# Designing an antibody Fv against a hemerythrin-like domain

The target is a hemerythrin-like domain-containing protein from a Deltaproteobacteria bacterium.

Target sequence: MTSFDALESAHRDIVPRLQMLCDAVRDAGEKDQLVFFDEIRVRIEKAHSVDELLEPFMALSTSAFRGFAMNWESIAILDEVLETSSHISEILARGEETVH

Starting antibody, numbered sequentially along each chain: VH: QVQLVQSGAEVKKPGASVKVSCKASGYSILFSFMSWVRQAPGQGLEWMGWILAFLGLTNYAQKLQGRVTMTTDTSTSTAYMELRSLRSDDTAVYYCARSPHTIPTLIELWGRGTLVTVSS VL: DIQMTQSPSSVSASVGDRVTITCRASQGIDNRLAWYQQKPGKAPKLLIYAARLLQSGVPSRFSGSGSGTDFTLTISSLQPEDFATYYCQQFYGGSVTFGGGTKVEIK

Predicted structure:
């Protein structure tokens, strides 16, 4: 029986991709996008428990409604981030997470 | 492997309702937009709307407002589309379709479709 | 709603032919246009998004061009598996509209 570590998955799979997204939006000169995504990246990186993931994941889930004019590279990276955060959130909602 | 598995064909009488299901596997529906699109026999594609599962937020095509309800059950990874007050011109194949997380109106992956026949 | 006008409604072509399909939007939609392929009895499949970007796994003989109101799908050398109906779709507004379709048939 395999267990799932949501915090490890977030640090391993989401934080690096959010860094890539921040680099892409910075290179595109998109200051509002950079502020939004970098703040979320930092909160996830500094999270010490799964409870601390919920607010950043909810903020990510609102990306479609923020009116950002994102380029297609940034959209692709964000889509991967949202897929992973959605997966982690479903696992947490079902209680299948390994708690530390 | 990402898949959208739809419920089987249905035959309905005018005035009835139909509820088509779409089970997602290989990805999470929680933060995902699911669109519904229909295609009458020999006709083109008609968008019906989308739902964002996490918030229960919906956006319905204006011509279907009042007759359509889209819902999700995240515990079973299943989306539902219910169409009420059926008419013969509602006879169509009904598709569920996944959109990117940030672009609800771009459709990237389609279910196989569910034929709904409305006849007296 | 943004109306999408596709032409021609059908085209007869032979294997190896260059096929061009056009799509016109009733207002400017920037590059927010997608192309789909639908074979009989099957669901549509995304070919091209953002007017010219190929979806993963789509052969390079498919190309898209255009912006604003006028868009083109080109198949540079038609293959037997390309006989299908093709739809354009705008994703600029808060709703979705499709073109009426173009059926590519064997000559």
């Amino acid at each position: 029986m395999t267990s799932f570590d949501a915090l490890e998955s977030a640090h391993r799979d989401i934080v690096p991709r959010l860094q890539m997204l921040c680099d892409a939006v910075r290179d595109a000169g998109e200051k509002d996008q950079l502020v939004f995504f970098d703040e979320i990246r930092v909160r996830i990186e500094k999270a010490h428990s799964v409870d601390e993931l919920l607010e950043p994941f909810m903020a990510l889930s609102t990306s479609a409604f923020r009116g950002f004019a994102m380029n297609w590279e940034s959209i692709a990276i964000l889509d991967e981030v949202l897929e992973t955060s959605s997966h982690i959130s479903e696992i947490l909602a079902r209680g299948e997470e390994t708690v530390h | 492997q990402v898949q959208l598995v739809q419920s089987g064909a249905e035959v309905k009488k005018p005035g009835a309702s139909v509820k088509v299901s779409c089970k997602a596997s290989g990805y999470s529906i929680l933060f995902s937009f699911m669109s519904w699109v229909r295609q009458a026999p020999g006709q083109g594609l008609e968008w019906m709307g989308w739902i964002l599962a996490f918030l229960g937020l919906t956006n319905y095509a204006q011509k279907l407002q009042g007759r359509v309800t889209m819902t999700t059950d995240t515990s079973t990874s299943t989306a539902y589309m219910e169409l009420r007050s059926l008419r013969s011109d509602d006879t169509a194949v009904y598709y569920c379709a996944r959109s990117p997380h940030t672009i609800p109106t771009l459709i990237e992956l389609w279910g196989r479709g569910t034929l709904v026949t409305v006849s007296s | 709603d943004i109306q999408m006008t596709q032409s021609p409604s059908s085209v007869s072509a032979s294997v190896g032919d260059r096929v061009t399909i056009t799509c016109r939007a009733s207002q400017g939609i920037d590059n927010r246009l997608a192309w789909y392929q639908q074979k009989p009895g099957k669901a549509p499949k995304l070919l091209i998004y953002a007017a010219r970007l190929l979806q993963s796994g789509v052969p390079s003989r498919f190309s898209g061009s255009g912006s604003g109101t006028d868009f083109t799908l080109t198949i540079s050398s038609l293959q037997p598996e390309d006989f299908a109906t093709y739809y354009c779709q705008q994703f600029y507004g808060g709703s979705v509209t499709f073109g009426g379709g173009t059926k590519v048939e064997i000559k």

None of these binders has been made or tested, and all structures and binding effects are computed predictions.

## The CDR-H2 and CDR-H3 loops

What does histidine in place of heavy-chain Leu52 do?

Result: The design is predicted to bind much more tightly and becomes the parent sequence, on which further swaps are made and judged. Both side chains rest against target Phe65, and heavy-chain Leu55, also in CDR-H2, now joins that contact. The histidine ring may pair better with the phenyl ring, or help the loop settle around it.

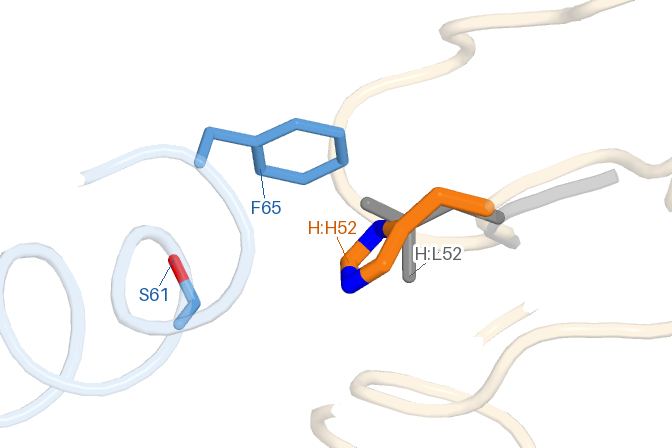
Histidine (orange) in place of heavy-chain Leu52 (gray), with target Ser61 and Phe65 (blue). In every panel, a dashed line is a polar contact in that particular model; only those that persist from model to model count as bonds in the text.

How does tyrosine in place of heavy-chain His101 fare?

Result: The swap is expected to enhance affinity and enters the parent sequence. This CDR-H3 residue keeps its backbone hydrogen bond to target Asp79 and its packing against Asp79, Leu82 and Glu83, and now reaches Ser86. It and heavy-chain Ser28 both give up hydrogen bonds to target Glu83, while heavy-chain Phe31 gains contact with target Ser89. Fuller coverage of the helix by a larger ring may outweigh those losses.

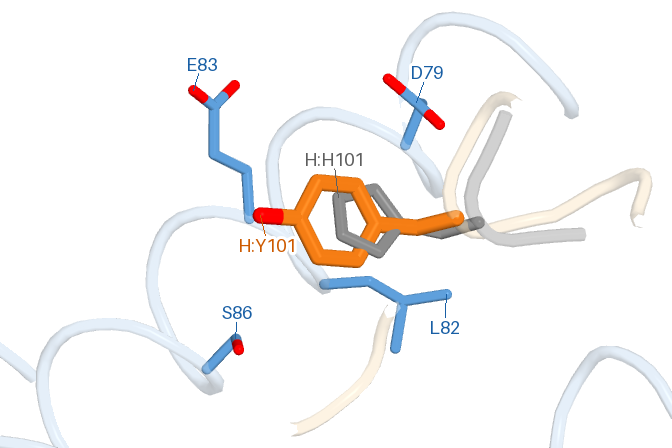
Tyrosine in place of heavy-chain His101, with target Asp79, Leu82, Glu83 and Ser86.

What happens with phenylalanine in place of heavy-chain Leu57?

Result: The swap is predicted to be tolerated, with no clear gain, and the parent sequence keeps leucine. Either residue lies against target Phe65, suggesting that leucine already supplies the hydrophobic surface this CDR-H2 position can use.

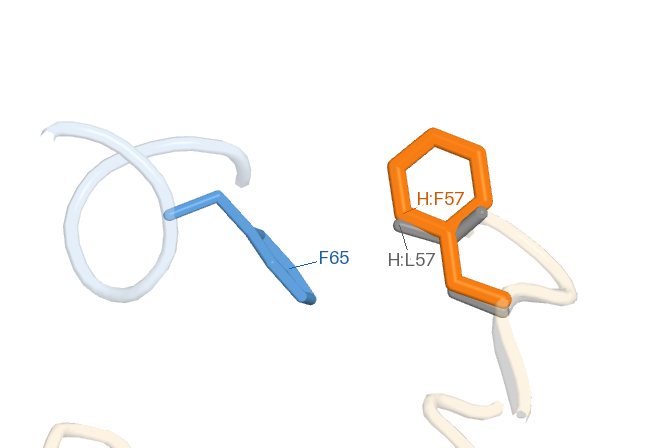
Phenylalanine in place of heavy-chain Leu57, with target Phe65.

What is the effect of isoleucine in place of heavy-chain Tyr101?

Result: This design is expected to be a much weaker binder, so tyrosine stays. Tyrosine spans target Asp79, Leu82, Glu83 and Ser86, whereas the variant cannot be reliably placed on the target. Its contacts are therefore unknown, though a short, branched side chain plausibly makes a poor substitute for a flat ring.

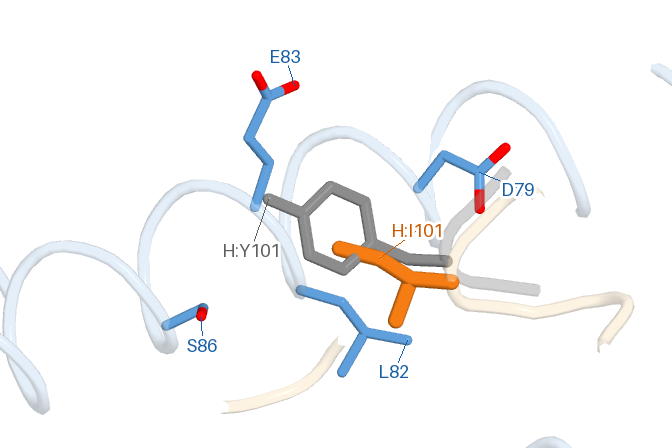
Isoleucine in place of heavy-chain Tyr101, with target Asp79, Leu82, Glu83 and Ser86.

## CDR-H1 and other loops at the interface

What about asparagine in place of heavy-chain Phe33, together with lysine in place of heavy-chain Tyr101?

Result: The predicted effect is negative, and neither swap is kept. In CDR-H1, Asn33 still meets target Phe65 but loses Ala64. Lys101 forms a salt bridge with target Glu83 but lets go of Asp79. Heavy-chain Ser28 also parts from target Ser86, despite new packing elsewhere by CDR-H2 and CDR-H3. Removing the aromatic rings may cost more than the salt bridge returns, but the swaps cannot be judged separately.

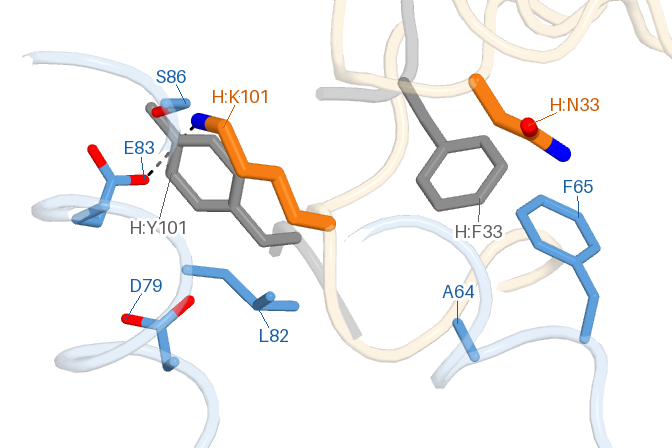
Asparagine in place of heavy-chain Phe33 and lysine in place of heavy-chain Tyr101, with target Ala64, Phe65, Asp79 and Glu83.

How does asparagine in place of heavy-chain Phe31 affect the design?

Result: It is predicted to be severely damaging and is dropped. Phenylalanine nestles among target Phe57, Ser61, Ser85, Ser86 and Ser89. Asparagine hydrogen-bonds to Ser61 and Ser86 but packs only against Ser61. Although rich in serine, this patch seems to prefer a broad nonpolar partner to a small polar one.

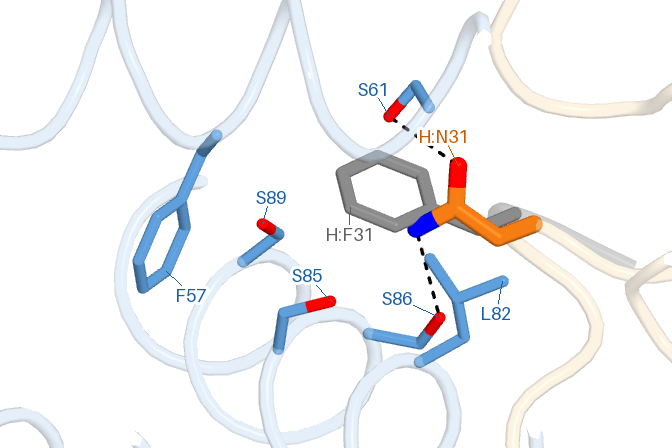
Asparagine in place of heavy-chain Phe31, with target Phe57, Ser61, Ser85, Ser86 and Ser89.

What follows from arginine in place of heavy-chain Ser28?

Result: The design is predicted to bind far more weakly, and serine remains. Serine sits close against target Ser86 and His87, hydrogen-bonding to Ser86 and Glu90. No dependable bound structure emerges with arginine. Its long side chain may not fit this snug polar site, even with a glutamate nearby.

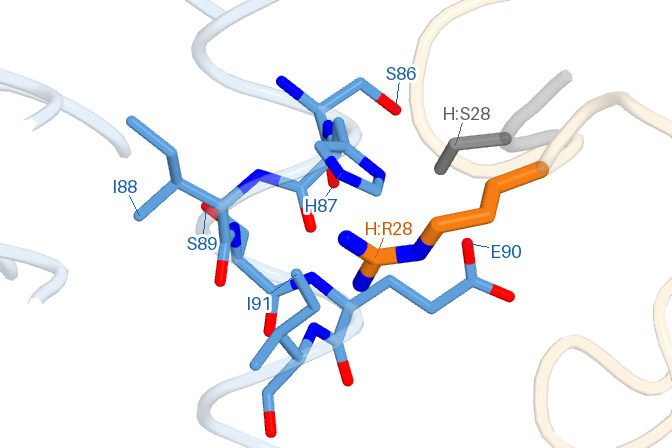
Arginine in place of heavy-chain Ser28, overlaid on the parent's pose, with target Ser86, His87 and Glu90.

What do glycine in place of heavy-chain Ser28 and phenylalanine in place of heavy-chain Leu30 do together?

Result: The pair is expected to reduce affinity and is set aside. Glycine loses serine's hydrogen bonds and only grazes the helix. Phe30 keeps leucine's contacts with target Ser89 and Glu90 and adds Ser86. Meanwhile, heavy-chain Phe54 and Leu55 lose touch with target Ser61 and Phe65, respectively. The missing hydroxyl is a plausible cause, though this design does not isolate it.

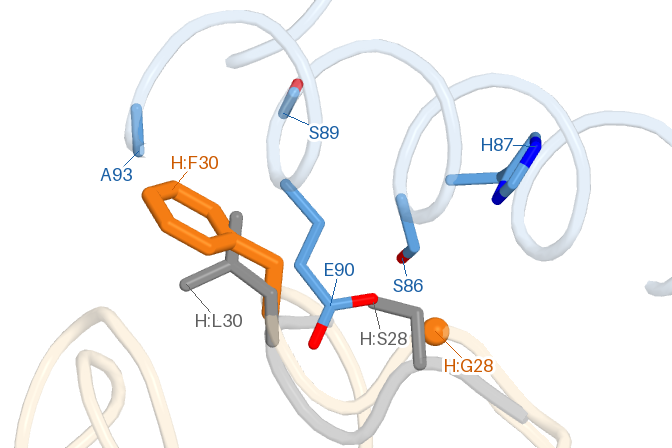
Glycine in place of heavy-chain Ser28 and phenylalanine in place of heavy-chain Leu30, with target Ser86, His87, Ser89 and Glu90.

What comes of phenylalanine in place of heavy-chain Ile29, combined with leucine in place of light-chain Arg32?

Result: This design is expected to be a stronger binder, and both swaps join the parent sequence. Where Ile29 merely brushes target Ser86, Phe29 hydrogen-bonds through its backbone to target Glu90, as heavy-chain Leu30 now does too. Heavy-chain Ser28 gains a bond to the backbone of target His87, although heavy-chain Phe54 loses target Ser61 and Tyr101 loses target Ser86. In CDR-L1, both arginine and leucine make only glancing contact around target Trp72. A better-seated CDR-H1 backbone could explain the gain, but neither swap can be credited alone.

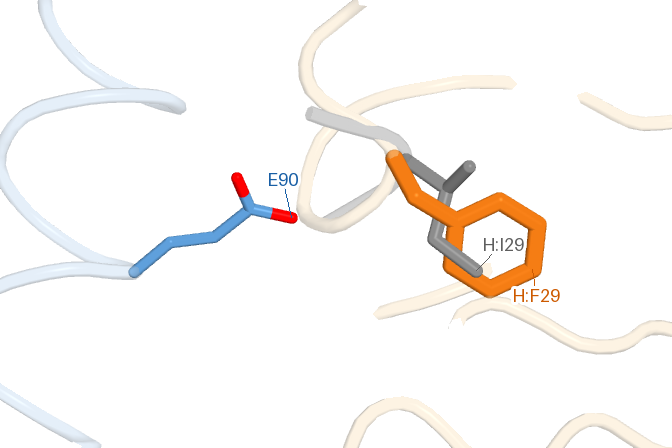
Phenylalanine in place of heavy-chain Ile29, with target Glu90.

How does the design respond to tyrosine in place of heavy-chain Ser28?

Result: It is predicted to bind more weakly, so the parent sequence stands. Tyrosine leans on target Glu83, Ser86 and His87 and bonds to Ser86 through its own backbone, but serine's network with Ser86, His87 and Glu90 is gone. Extra packing apparently cannot replace a small, well-placed hydroxyl.

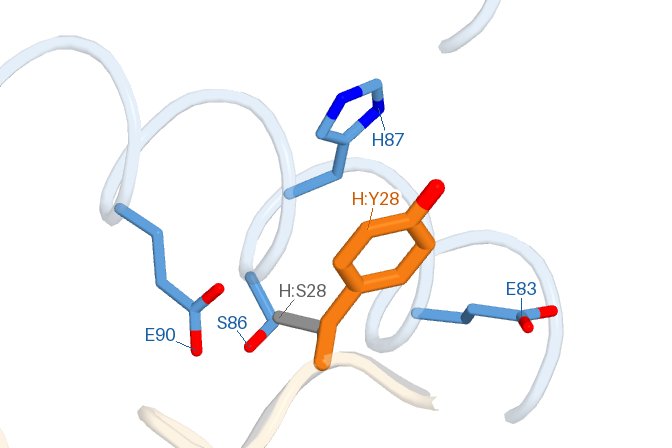
Tyrosine in place of heavy-chain Ser28, with target Glu83, Ser86, His87 and Glu90.

And threonine in place of heavy-chain Phe31?

Result: The predicted effect is strongly negative, and phenylalanine is retained. Its ring covers target Ser61, Ser85, Ser86 and Ser89, while the threonine design has no trustworthy placement to compare. Like asparagine, threonine is probably too small and polar to fill this space.

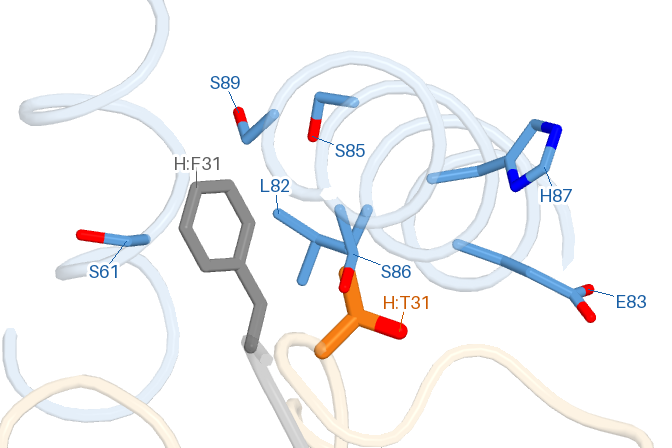
Threonine in place of heavy-chain Phe31, overlaid on the parent's pose, with target Ser61, Ser85, Ser86 and Ser89.

## CDR-H3 and the light chain

What changes with asparagine in place of heavy-chain Tyr101?

Result: The swap is expected to reduce affinity and is not adopted. The backbone bond to target Asp79 survives, and heavy-chain Ser28 regains one to target Glu83. However, packing at position 101 shrinks from target Asp79, Leu82 and Glu83 to Leu82 alone, suggesting that the ring contributes beyond the backbone anchor.

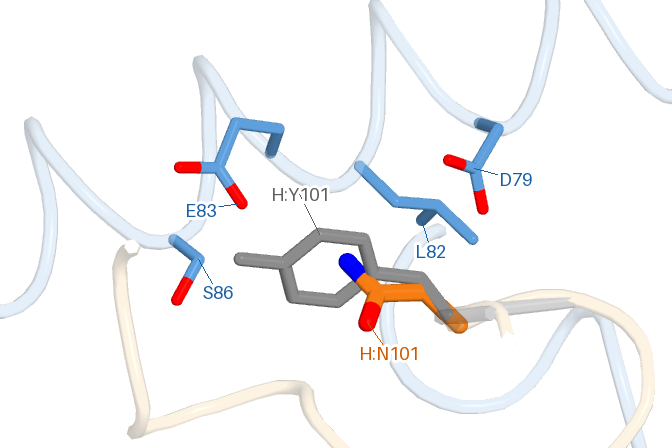
Asparagine in place of heavy-chain Tyr101, with target Asp79, Leu82, Glu83 and Ser86.

How do methionine in place of heavy-chain Tyr101 and phenylalanine in place of light-chain Tyr49 fare?

Result: Together they are predicted to be damaging, and neither is carried forward. Methionine lies along target Leu82, Glu83 and Ser86 but loses both the bond and the packing with Asp79. Light-chain position 49, in the framework, meets target Trp72 with either ring. That points toward methionine as the cause without establishing it.

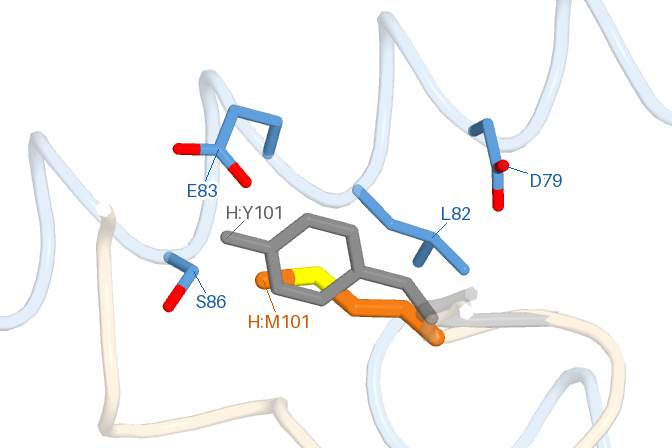
Methionine in place of heavy-chain Tyr101, with target Asp79, Leu82, Glu83 and Ser86.

What does tyrosine in place of light-chain Leu53 do?

Result: Predicted affinity is essentially unchanged, and the parent sequence keeps leucine. This CDR-L2 leucine touches target Trp72, whereas tyrosine finds no consistent contact. The leucine contact thus appears dispensable, perhaps because other binder residues also surround Trp72.

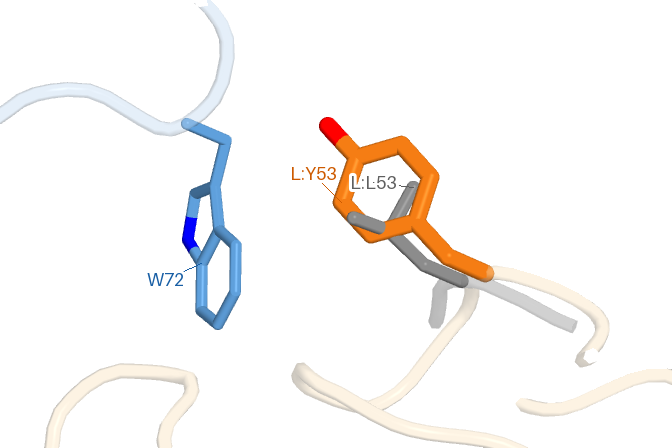
Tyrosine in place of light-chain Leu53, with target Trp72.

## Heavy-chain contacts along the target helix

What happens with tyrosine in place of heavy-chain Phe29 and alanine in place of heavy-chain Tyr101?

Result: The design is expected to be a far weaker binder and is discarded. Tyr29 preserves the backbone bond to target Glu90. Ala101 touches only target Leu82, losing Asp79 and Glu83, and heavy-chain Phe31 slips from target Ser89. Removing the ring at 101 is the likelier cause, though the swaps are not separated.

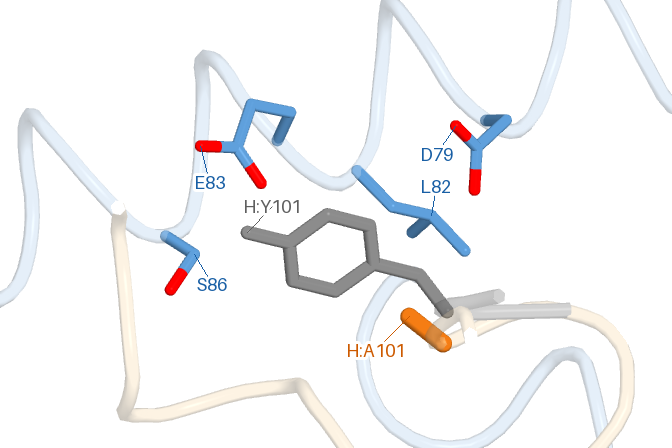
Alanine in place of heavy-chain Tyr101, with target Asp79, Leu82, Glu83 and Ser86.

What about arginine in place of heavy-chain Tyr101?

Result: It is expected to reduce affinity sharply, so tyrosine stays. Arginine keeps tyrosine's contacts with target Asp79, Leu82 and Glu83 and adds a salt bridge to Glu83. Elsewhere, heavy-chain Phe31, Leu55 and Thr102 lose packing with target Ser89, Thr62 and Asp79, respectively, while heavy-chain Ser28 and Leu106 gain contacts. These mixed changes do not readily explain so large a drop.

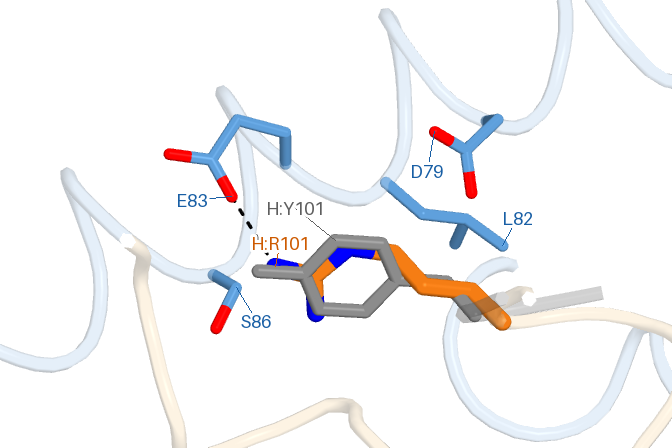
Arginine in place of heavy-chain Tyr101, with target Asp79, Leu82, Glu83 and Ser86.

What is the effect of methionine in place of heavy-chain Phe31?

Result: The design is predicted to bind more weakly and is not kept. Methionine retains the backbone bond and packing with target Ser86 but misses Ser61, Ser85 and Ser89. The penalty is milder than with asparagine or threonine, consistent with a flexible hydrophobic chain partly standing in for the ring.

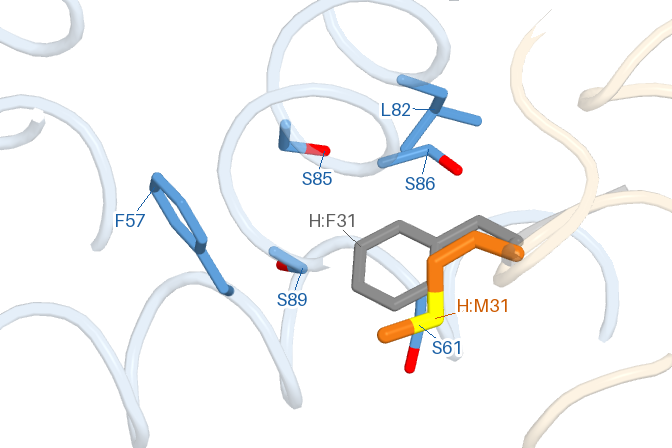
Methionine in place of heavy-chain Phe31, with target Ser61, Ser85, Ser86 and Ser89.

## The whole interface

The best design carries phenylalanine in place of heavy-chain Ile29, histidine in place of heavy-chain Leu52, tyrosine in place of heavy-chain His101 and leucine in place of light-chain Arg32. It is predicted to bind much more tightly than the starting antibody, and its interface is modelled with confidence.

Final sequence: VH: QVQLVQSGAEVKKPGASVKVSCKASGYSFLFSFMSWVRQAPGQGLEWMGWIHAFLGLTNYAQKLQGRVTMTTDTSTSTAYMELRSLRSDDTAVYYCARSPYTIPTLIELWGRGTLVTVSS VL: DIQMTQSPSSVSASVGDRVTITCRASQGIDNLLAWYQQKPGKAPKLLIYAARLLQSGVPSRFSGSGSGTDFTLTISSLQPEDFATYYCQQFYGGSVTFGGGTKVEIK

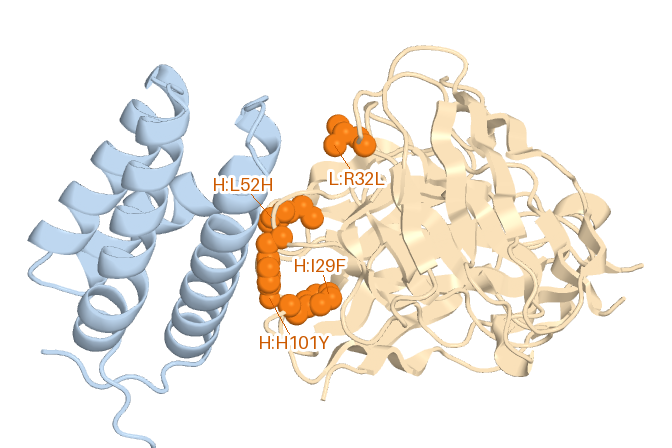
The final complex, with the target pale blue, the binder pale orange and side chains that differ from the start as orange spheres.

What does this target want from a binder?

The predictions favor heavy-chain aromatic rings and close hydrogen bonds along the target helix from Asp79 to Glu90. Tyrosine suits position 101, over target Asp79, Leu82 and Glu83, and phenylalanine suits position 31, among the target's serines. Serine is preferred at 28, with the backbone of 29 and 30 bonding to target Glu90.

Around target Phe65, they favor histidine at heavy-chain 52 amid hydrophobic neighbours, with leucine or phenylalanine at 57. Target Trp72 is met by heavy-chain Ile103 and largely nonpolar light-chain residues, of which position 53 tolerates tyrosine.

The predictions argue against small polar residues at heavy-chain 31, bulky ones at 28 and nonaromatic ones at 101, even positively charged ones that form a salt bridge with target Glu83.